Biochemist: This site asks a binder to satisfy the backbone hydrogen bonds of an exposed strand while covering helices that mix greasy and charged side chains. The target is a bacterial transcriptional activator domain-containing protein from Enterococcus, possibly just one domain of it.

Target: MPIEKSQQKQQPVIIVKDDSGHVLRKVSVKEWLENHPFNDTKEDFELKLYREALNYFYLKRYDQAEDLFIYLCEVTSYQRYEYIERVATLYRTQSRLDKERCILLLAKRAQEKNHAPKELLQRITRRLDKVDKQLNHYQKANNLLALN

Starting minibinder: MATYEIVIYFRRTGRRIYVEVTNADPETVFRVFLSVLRLVFPSPEAVRRYASDGEAGLERFRRELASEAGPYLAEGDVEVRARRRRQ

Predicted complex (target, then binder):
Amino acid sequence: MPIEKSQQKQQPVIIVKDDSGHVLRKVSVKEWLENHPFNDTKEDFELKLYREALNYFYLKRYDQAEDLFIYLCEVTSYQRYEYIERVATLYRTQSRLDKERCILLLAKRAQEKNHAPKELLQRITRRLDKVDKQLNHYQKANNLLALN
Amino acid sequence: MATYEIVIYFRRTGRRIYVEVTNADPETVFRVFLSVLRLVFPSPEAVRRYASDGEAGLERFRRELASEAGPYLAEGDVEVRARRRRQ
């Protein structure tokens, strides 16, 4: 049987694994490098990292989830509201309202710089307003308690 | 031909993602390494060490593959390193 070049065992192959050895993706190098900006390979990698971050979050491993969600925000220039919402919710779940406020401000500035759609800016602004109201409430309560 | 390993390391959590490149030569691995750098780092400045014009990036990558540490780049929370796996 003749051996075709495409069937040789010696083709370069990429295998993506996590640190427990789970294979996340297996592709040829040719397929990996057939790329445009924001190609399918980048989106597949983002999706796998997003699923991993969600898994960490649901297992209450918040530090690991935080790192992945923040990474996802950064590589998408804060243009994916879903990633921003996950970071904000992660901080809110841990009662870290000051960090929730910080990430929302960073996201708003990045979206303004990148001319994000008005609807996206409004979503962030509304959530930021809610966080500010909560922070003001806690500050007021803390000041009242400190009088005693 | 050999197997190479590109490791993406997240400093805050210690989590690693491994990108194994099998049946490859150093030039092929370099192209994969560049694509990983561009994927994980947010700016072109972060990857300029290897994404320079001409053959300087590839020459740096080849030289560093021979070193104990291997090709390496870090920015923010993320480190990326490459190495050749022994058979």
């Amino acid at each position: 049987m003749p051996i075709e070049k495409s069937q040789q065992k010696q083709q370069p192959v990429i295998i993506v694994k996590d640190d427990s050895g789970h294979v996340l993706r297996k592709v040829s190098v040719k397929e990996w490098l057939e790329n445009h900006p924001f190609n399918d390979t980048k989106e597949d990698f983002e999706l796998k990292l997003y699923r991993e971050a969600l898994n960490y979050f649901y297992l209450k491993r918040y530090d690991q989830a935080e790192d992945l969600f923040i990474y996802l925000c950064e590589v998408t220039s804060y243009q994916r509201y879903e990633y921003i919402e996950r970071v904000a919710t992660l901080y809110r779940t841990q009662s870290r309202l000051d960090k929730e406020r910080c990430i929302l401000l960073l996201a708003k500035r990045a979206q303004e710089k990148n001319h994000a759609p008005k609807e996206l800016l409004q979503r962030i602004t509304r959530r930021l307003d809610k966080v500010d109201k909560q922070l003001n409430h806690y500050q007021k309560a803390n000041n009242l308690l400190a009088l005693n | 031909m050999a197997t190479y390993e590109i490791v993406i390391y997240f400093r805050r959590t210690g989590r690693r993602i491994y990108v194994e490149v099998t049946n490859a030569d150093p030039e092929t691995v370099f192209r994969v390494f560049l694509s990983v750098l561009r994927l994980v780092f947010p700016s072109p400045e972060a990857v300029r060490r290897y994404a320079s014009d001409g053959e300087a990036g590839l020459e740096r990558f080849r030289r560093e593959l021979a070193s104990e540490a291997g090709p390496y780049l870090a920015e923010g929370d993320v480190e990326v390193r490459a190495r050749r796996r022994r058979q």

Structural biologist: The binder's second strand pairs with the target from V13 to D19, and its first helix rests against target V29, W32 and L33. All structures and binding effects here are computed, not measured, and may be mistaken.

Biochemist: What does Y9R+E20Q+E45A do to the binder?

Structural biologist: The modelled interaction gets stronger, making this mutant the running best. Q20 trades a salt bridge with target K17 for a hydrogen bond and packing. The binder shifts, and A45 on its second helix touches target L68 and hydrogen-bonds through its backbone to target E52. Removing a negative charge near E52 may help, though no mutation is isolated. Position 9 makes no lasting contact either way.

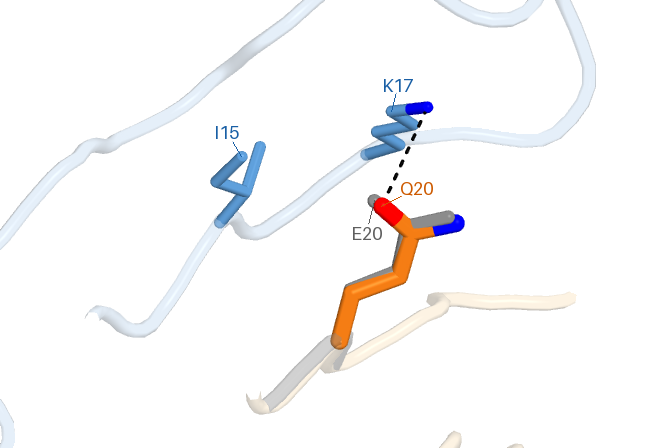
E20Q beside target I15 and K17, with the old side chain overlaid in gray, the new one orange and target residues blue. Each close-up shows one of several predicted models, with close polar atoms joined by dashes; the text goes by what most predictions agree on, which may be fewer bonds.

Biochemist: Building on that, V19R+V21F+A24M+V47I?

Structural biologist: It falls far behind in the prediction, with no reliable placement. Binder V19, V21 and A24 only graze the target around its strand, while V47 meets target F45. Added bulk or charge may disrupt the strand pairing.

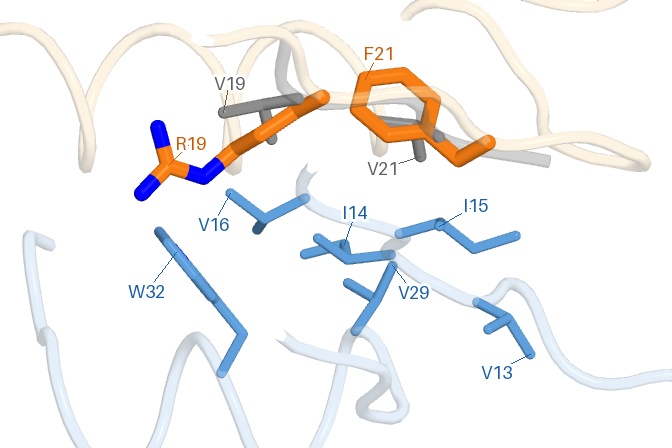
V19R+V21F superimposed on the earlier pose, near target V13 to V16, V29 and W32.

Biochemist: How about S43E+R48W?

Structural biologist: Predicted binding weakens. Binder S43 hydrogen-bonds to target E52, and R48 lies against target F45 and Y71 while forming a salt bridge with D67. Neither replacement holds a contact. Glutamate probably repels E52, and tryptophan cannot supply arginine's charge.

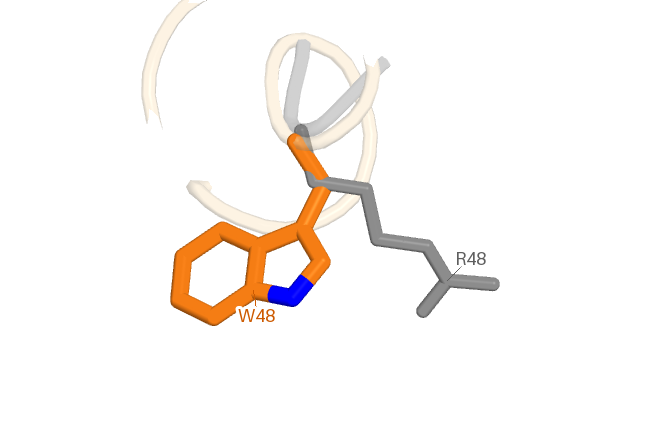
R48W, with the old binder overlaid on the new pose.

Biochemist: And Y18W+A24R+A51E?

Structural biologist: The modelled interaction is much weaker, and its geometry uncertain. Binder A51 nestles against target F38 and F45, plausibly a poor home for a carboxylate. The strand mutations, near target K17 and P12, could also contribute.

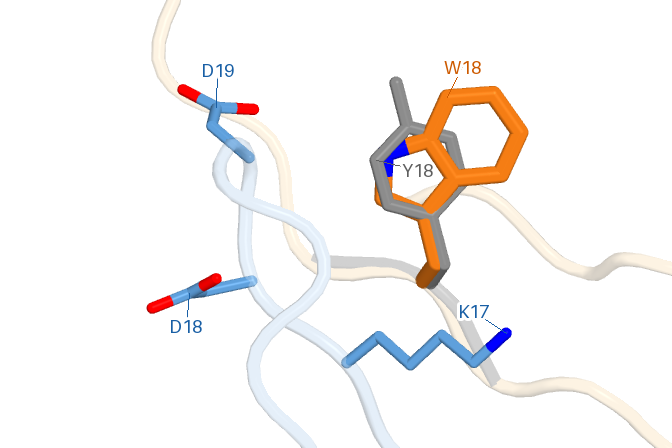
Y18W superimposed on the earlier pose, beside target K17, D18 and D19.

Biochemist: What happens with N23Q+T28M+V32L?

Structural biologist: It comes out behind in the prediction. Q23 loses asparagine's hydrogen bond to the target Q10 backbone. On the first helix, M28 keeps the same partners, while L32 adds target W32 and L33 to I14 and V29. Touching more residues need not mean fitting better.

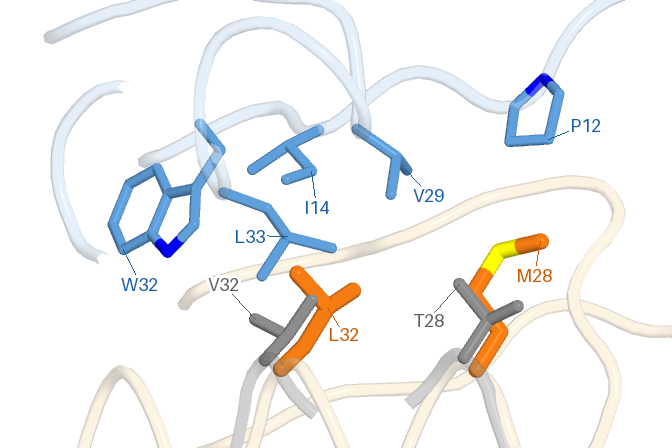
T28M+V32L among target P12, I14, V29, W32 and L33.

Biochemist: What about S35V+A51I?

Structural biologist: The computed interaction gets weaker. Binder S35 hydrogen-bonds to target W32 and the H36 backbone; valine, lacking a hydroxyl, merely leans on them. I51 loses alanine's packing against target F38 and F45, perhaps because it is too large.

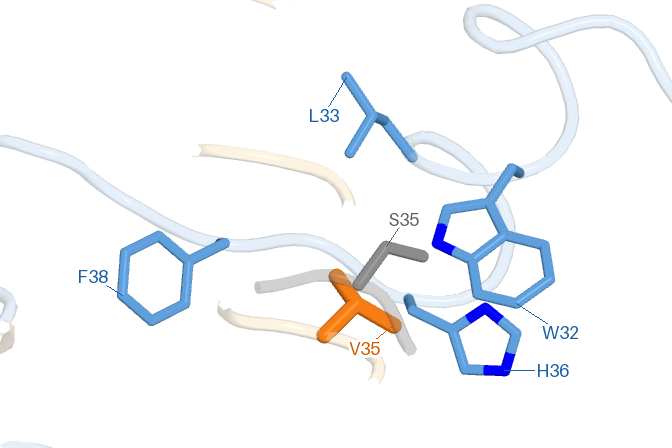
S35V beside target W32, L33, H36 and F38.

Biochemist: And Q20F+S35G?

Structural biologist: This mutant trails badly in the prediction, without a dependable pose. Both mutations remove hydrogen-bonding side chains, which engage target K17, W32 and H36, and glycine may also loosen the binder's first helix.

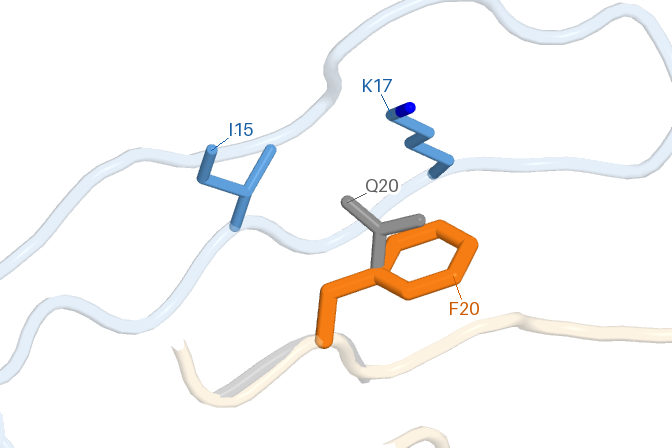
Q20F superimposed on the earlier pose, near target I15 and K17.

Biochemist: How does Y18I+R38K+R60E fare?

Structural biologist: Modelled binding is weaker. I18 keeps its backbone pairing with target K17 but leaves D18. K38, on the first helix, loses arginine's packing against target F38 and salt bridge with D40. The binder shifts, breaking its S43 hydrogen bond to target E52. Position 60 stays off the interface, and the cause remains unresolved.

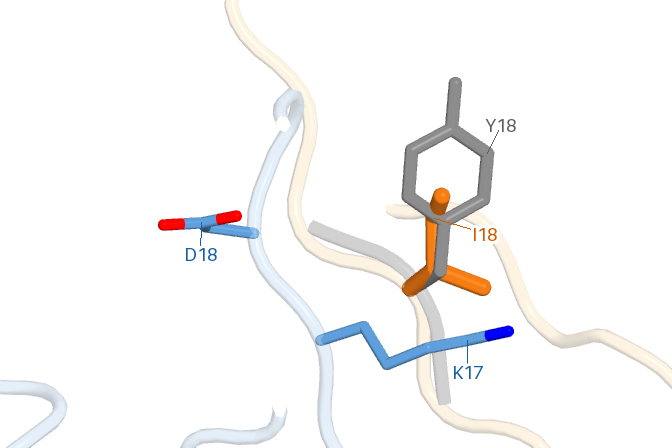
Y18I near target K17 and D18, with the old binder overlaid.

Biochemist: What of Y18I+P44A+A45R?

Structural biologist: The prediction puts it behind. Binder P44 sits against target F45, K48 and L49, and A45 engages target E52 and L68. Both positions let go as the pose moves, while I18 stays paired with target K17. I suspect the second helix loses its seating.

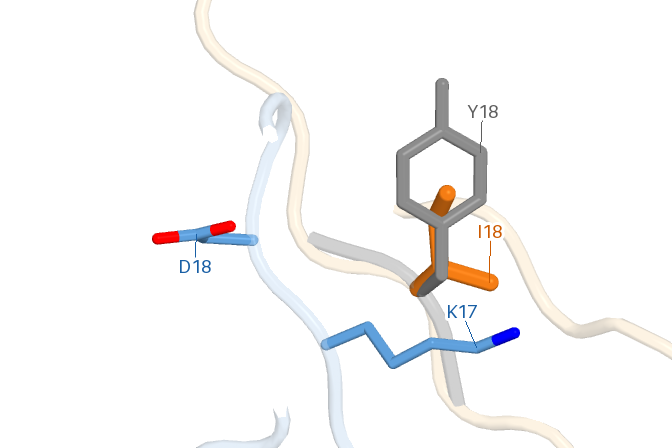
Y18I beside target K17 and D18, with the old binder laid onto the new pose.

Biochemist: And N23V+S35M?

Structural biologist: Predicted binding drops sharply, and no trustworthy arrangement emerges. Hydrophobic side chains replace polar ones that hydrogen-bond to target Q10, W32 and H36, a likely explanation.

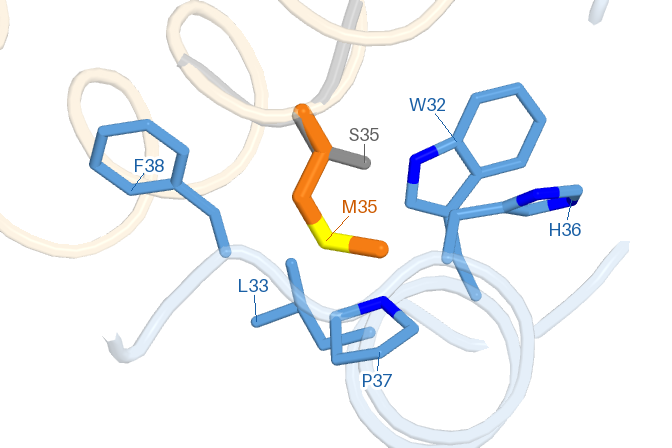
S35M superimposed on the earlier pose, among target W32, L33, H36, P37 and F38.

Biochemist: What does R16N+Y18R+V32F+A51W give?

Structural biologist: A far weaker modelled interaction. The strand's backbone bonds to target K17 and D19 survive, but F32 exchanges target V29 for W32, and W51 exchanges target F38 for D40. Binder S35 also loses target H36. The large rings may pry the helices out of their close fit.

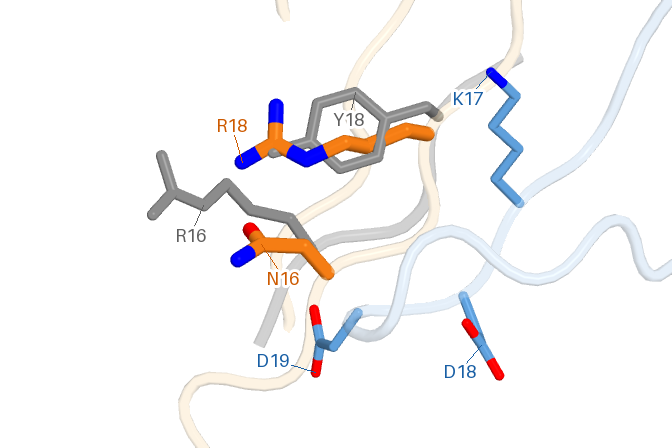
R16N+Y18R alongside target K17, D18 and D19.

Biochemist: How about V21D+V36I+R38H?

Structural biologist: It lands far behind in the prediction, with no convincing pose. Aspartate would put a charge near hydrophobic target I14 and V29, and histidine probably cannot reproduce arginine's contacts. Binder V36 only brushes target W32, so its role is unclear.

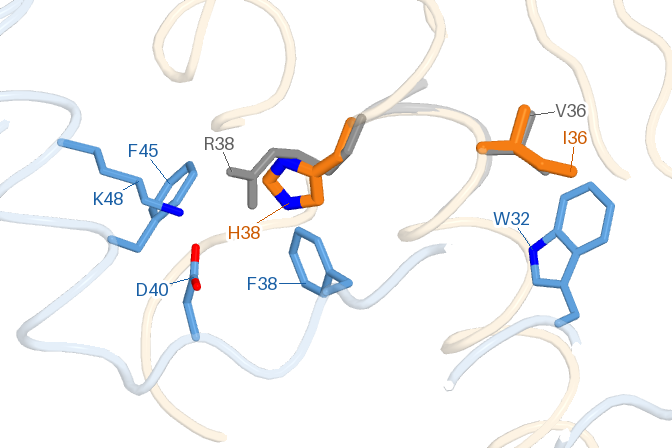
V36I+R38H superimposed on the earlier pose, near target W32, F38, D40, F45 and K48.

Biochemist: And T22V+S52Y?

Structural biologist: This comes out ahead in the prediction and becomes the running best. On the second helix, S52 hydrogen-bonds to target Y71; tyrosine instead spreads across target K42, F45, E46 and V75, hydrogen-bonding to E46. Binder D53 gains a salt bridge with target K42. V22 keeps its backbone pairing with target V13, trading a side-chain hydrogen bond for contact with I15. The ring plausibly fills spare room, but either mutation could help.

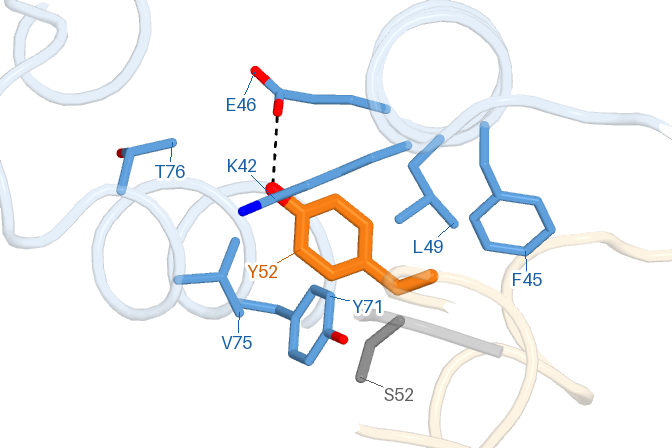
S52Y among target K42, F45, E46, Y71 and V75.

Biochemist: From there, F10N+Y18I+R31Q+V47M?

Structural biologist: The modelled interaction strengthens, so all four are carried forward. Flexible M47 reaches target F38 as well as F45, possibly improving coverage of that aromatic patch. Q31 still touches target L33, I18 keeps its backbone pairing with target K17 without tyrosine's packing, and position 10 makes no stable contact.

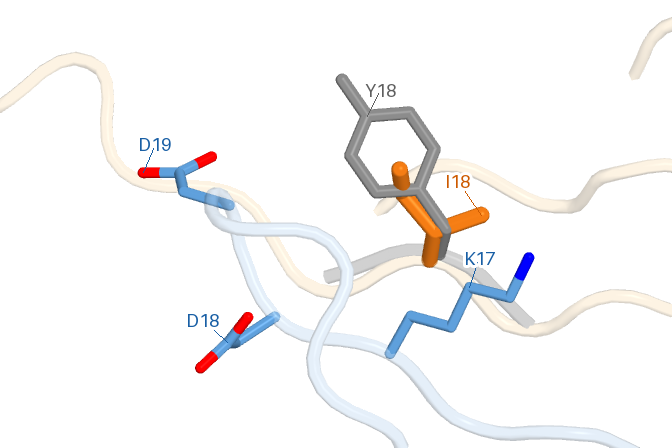
Y18I beside target K17, D18 and D19.

Biochemist: What about R38K+E68P+R86P?

Structural biologist: Predicted binding is essentially unchanged, and the running best stays. K38 still touches target F38 but lacks the salt bridge with D40. Both prolines sit in loops that do not engage the target.

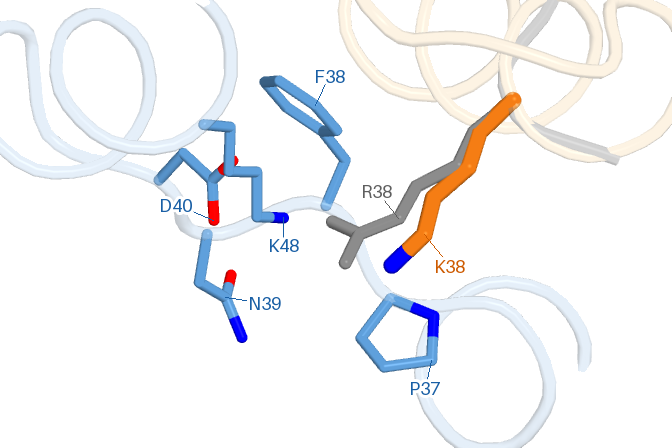
R38K near target P37, F38, N39, D40 and K48.

Biochemist: And R38K+F41G?

Structural biologist: It comes out about level in the prediction and is not kept. K38 again gives up target D40, here gaining a hydrogen bond to the P37 backbone, which suggests that salt bridge is dispensable. Binder loop position 41 has no persistent contact before or after.

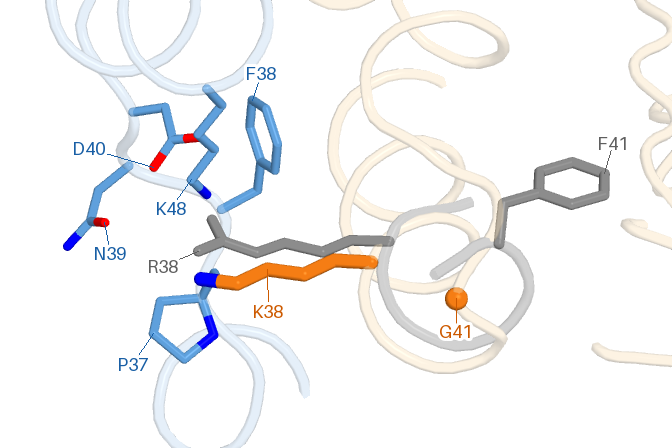
R38K+F41G with target P37, F38, N39, D40 and K48.

Biochemist: Which design is best overall?

Structural biologist: The one carrying Y9R+E20Q+E45A, T22V+S52Y and F10N+Y18I+R31Q+V47M. Its predicted interaction is far stronger than the starting design's, and its interface is confidently modelled.

Final binder: MATYEIVIRNRRTGRRIIVQVVNADPETVFQVFLSVLRLVFPSPAAMRRYAYDGEAGLERFRRELASEAGPYLAEGDVEVRARRRRQ

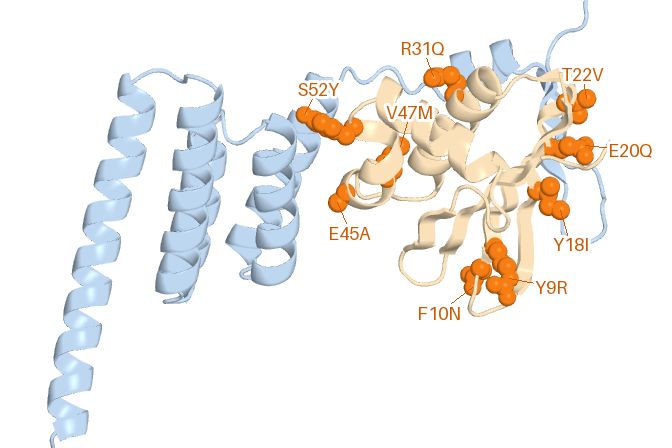
The final complex, with the target pale blue, the binder pale orange and side chains that differ from the start as orange spheres.

Biochemist: So what does this target want from a binder?

Structural biologist: The predictions favor a paired strand backed by two closely fitted helices, although grouped mutations make each preference an inference. Binder positions 18, 20 and 22 pair through their backbones with target K17, I15 and V13, and isoleucine, glutamine and valine suit them. Small hydrogen-bonding side chains are favored at binder N23, facing target Q10, and S35, facing target W32 and H36.

Around target F38 and F45, the favored binder surface is largely hydrophobic: P44, M47, a small A51 and an aromatic Y52. Binder S43 and the A45 backbone bond to target E52, while R48 supplies a positive partner for target D67. Binder position 38 accepts arginine or lysine in the final design.

The predictions argue against acids at binder positions 21, 43, 45 and 51, extra bulk at 32 and 51, and losing the hydroxyl at 35.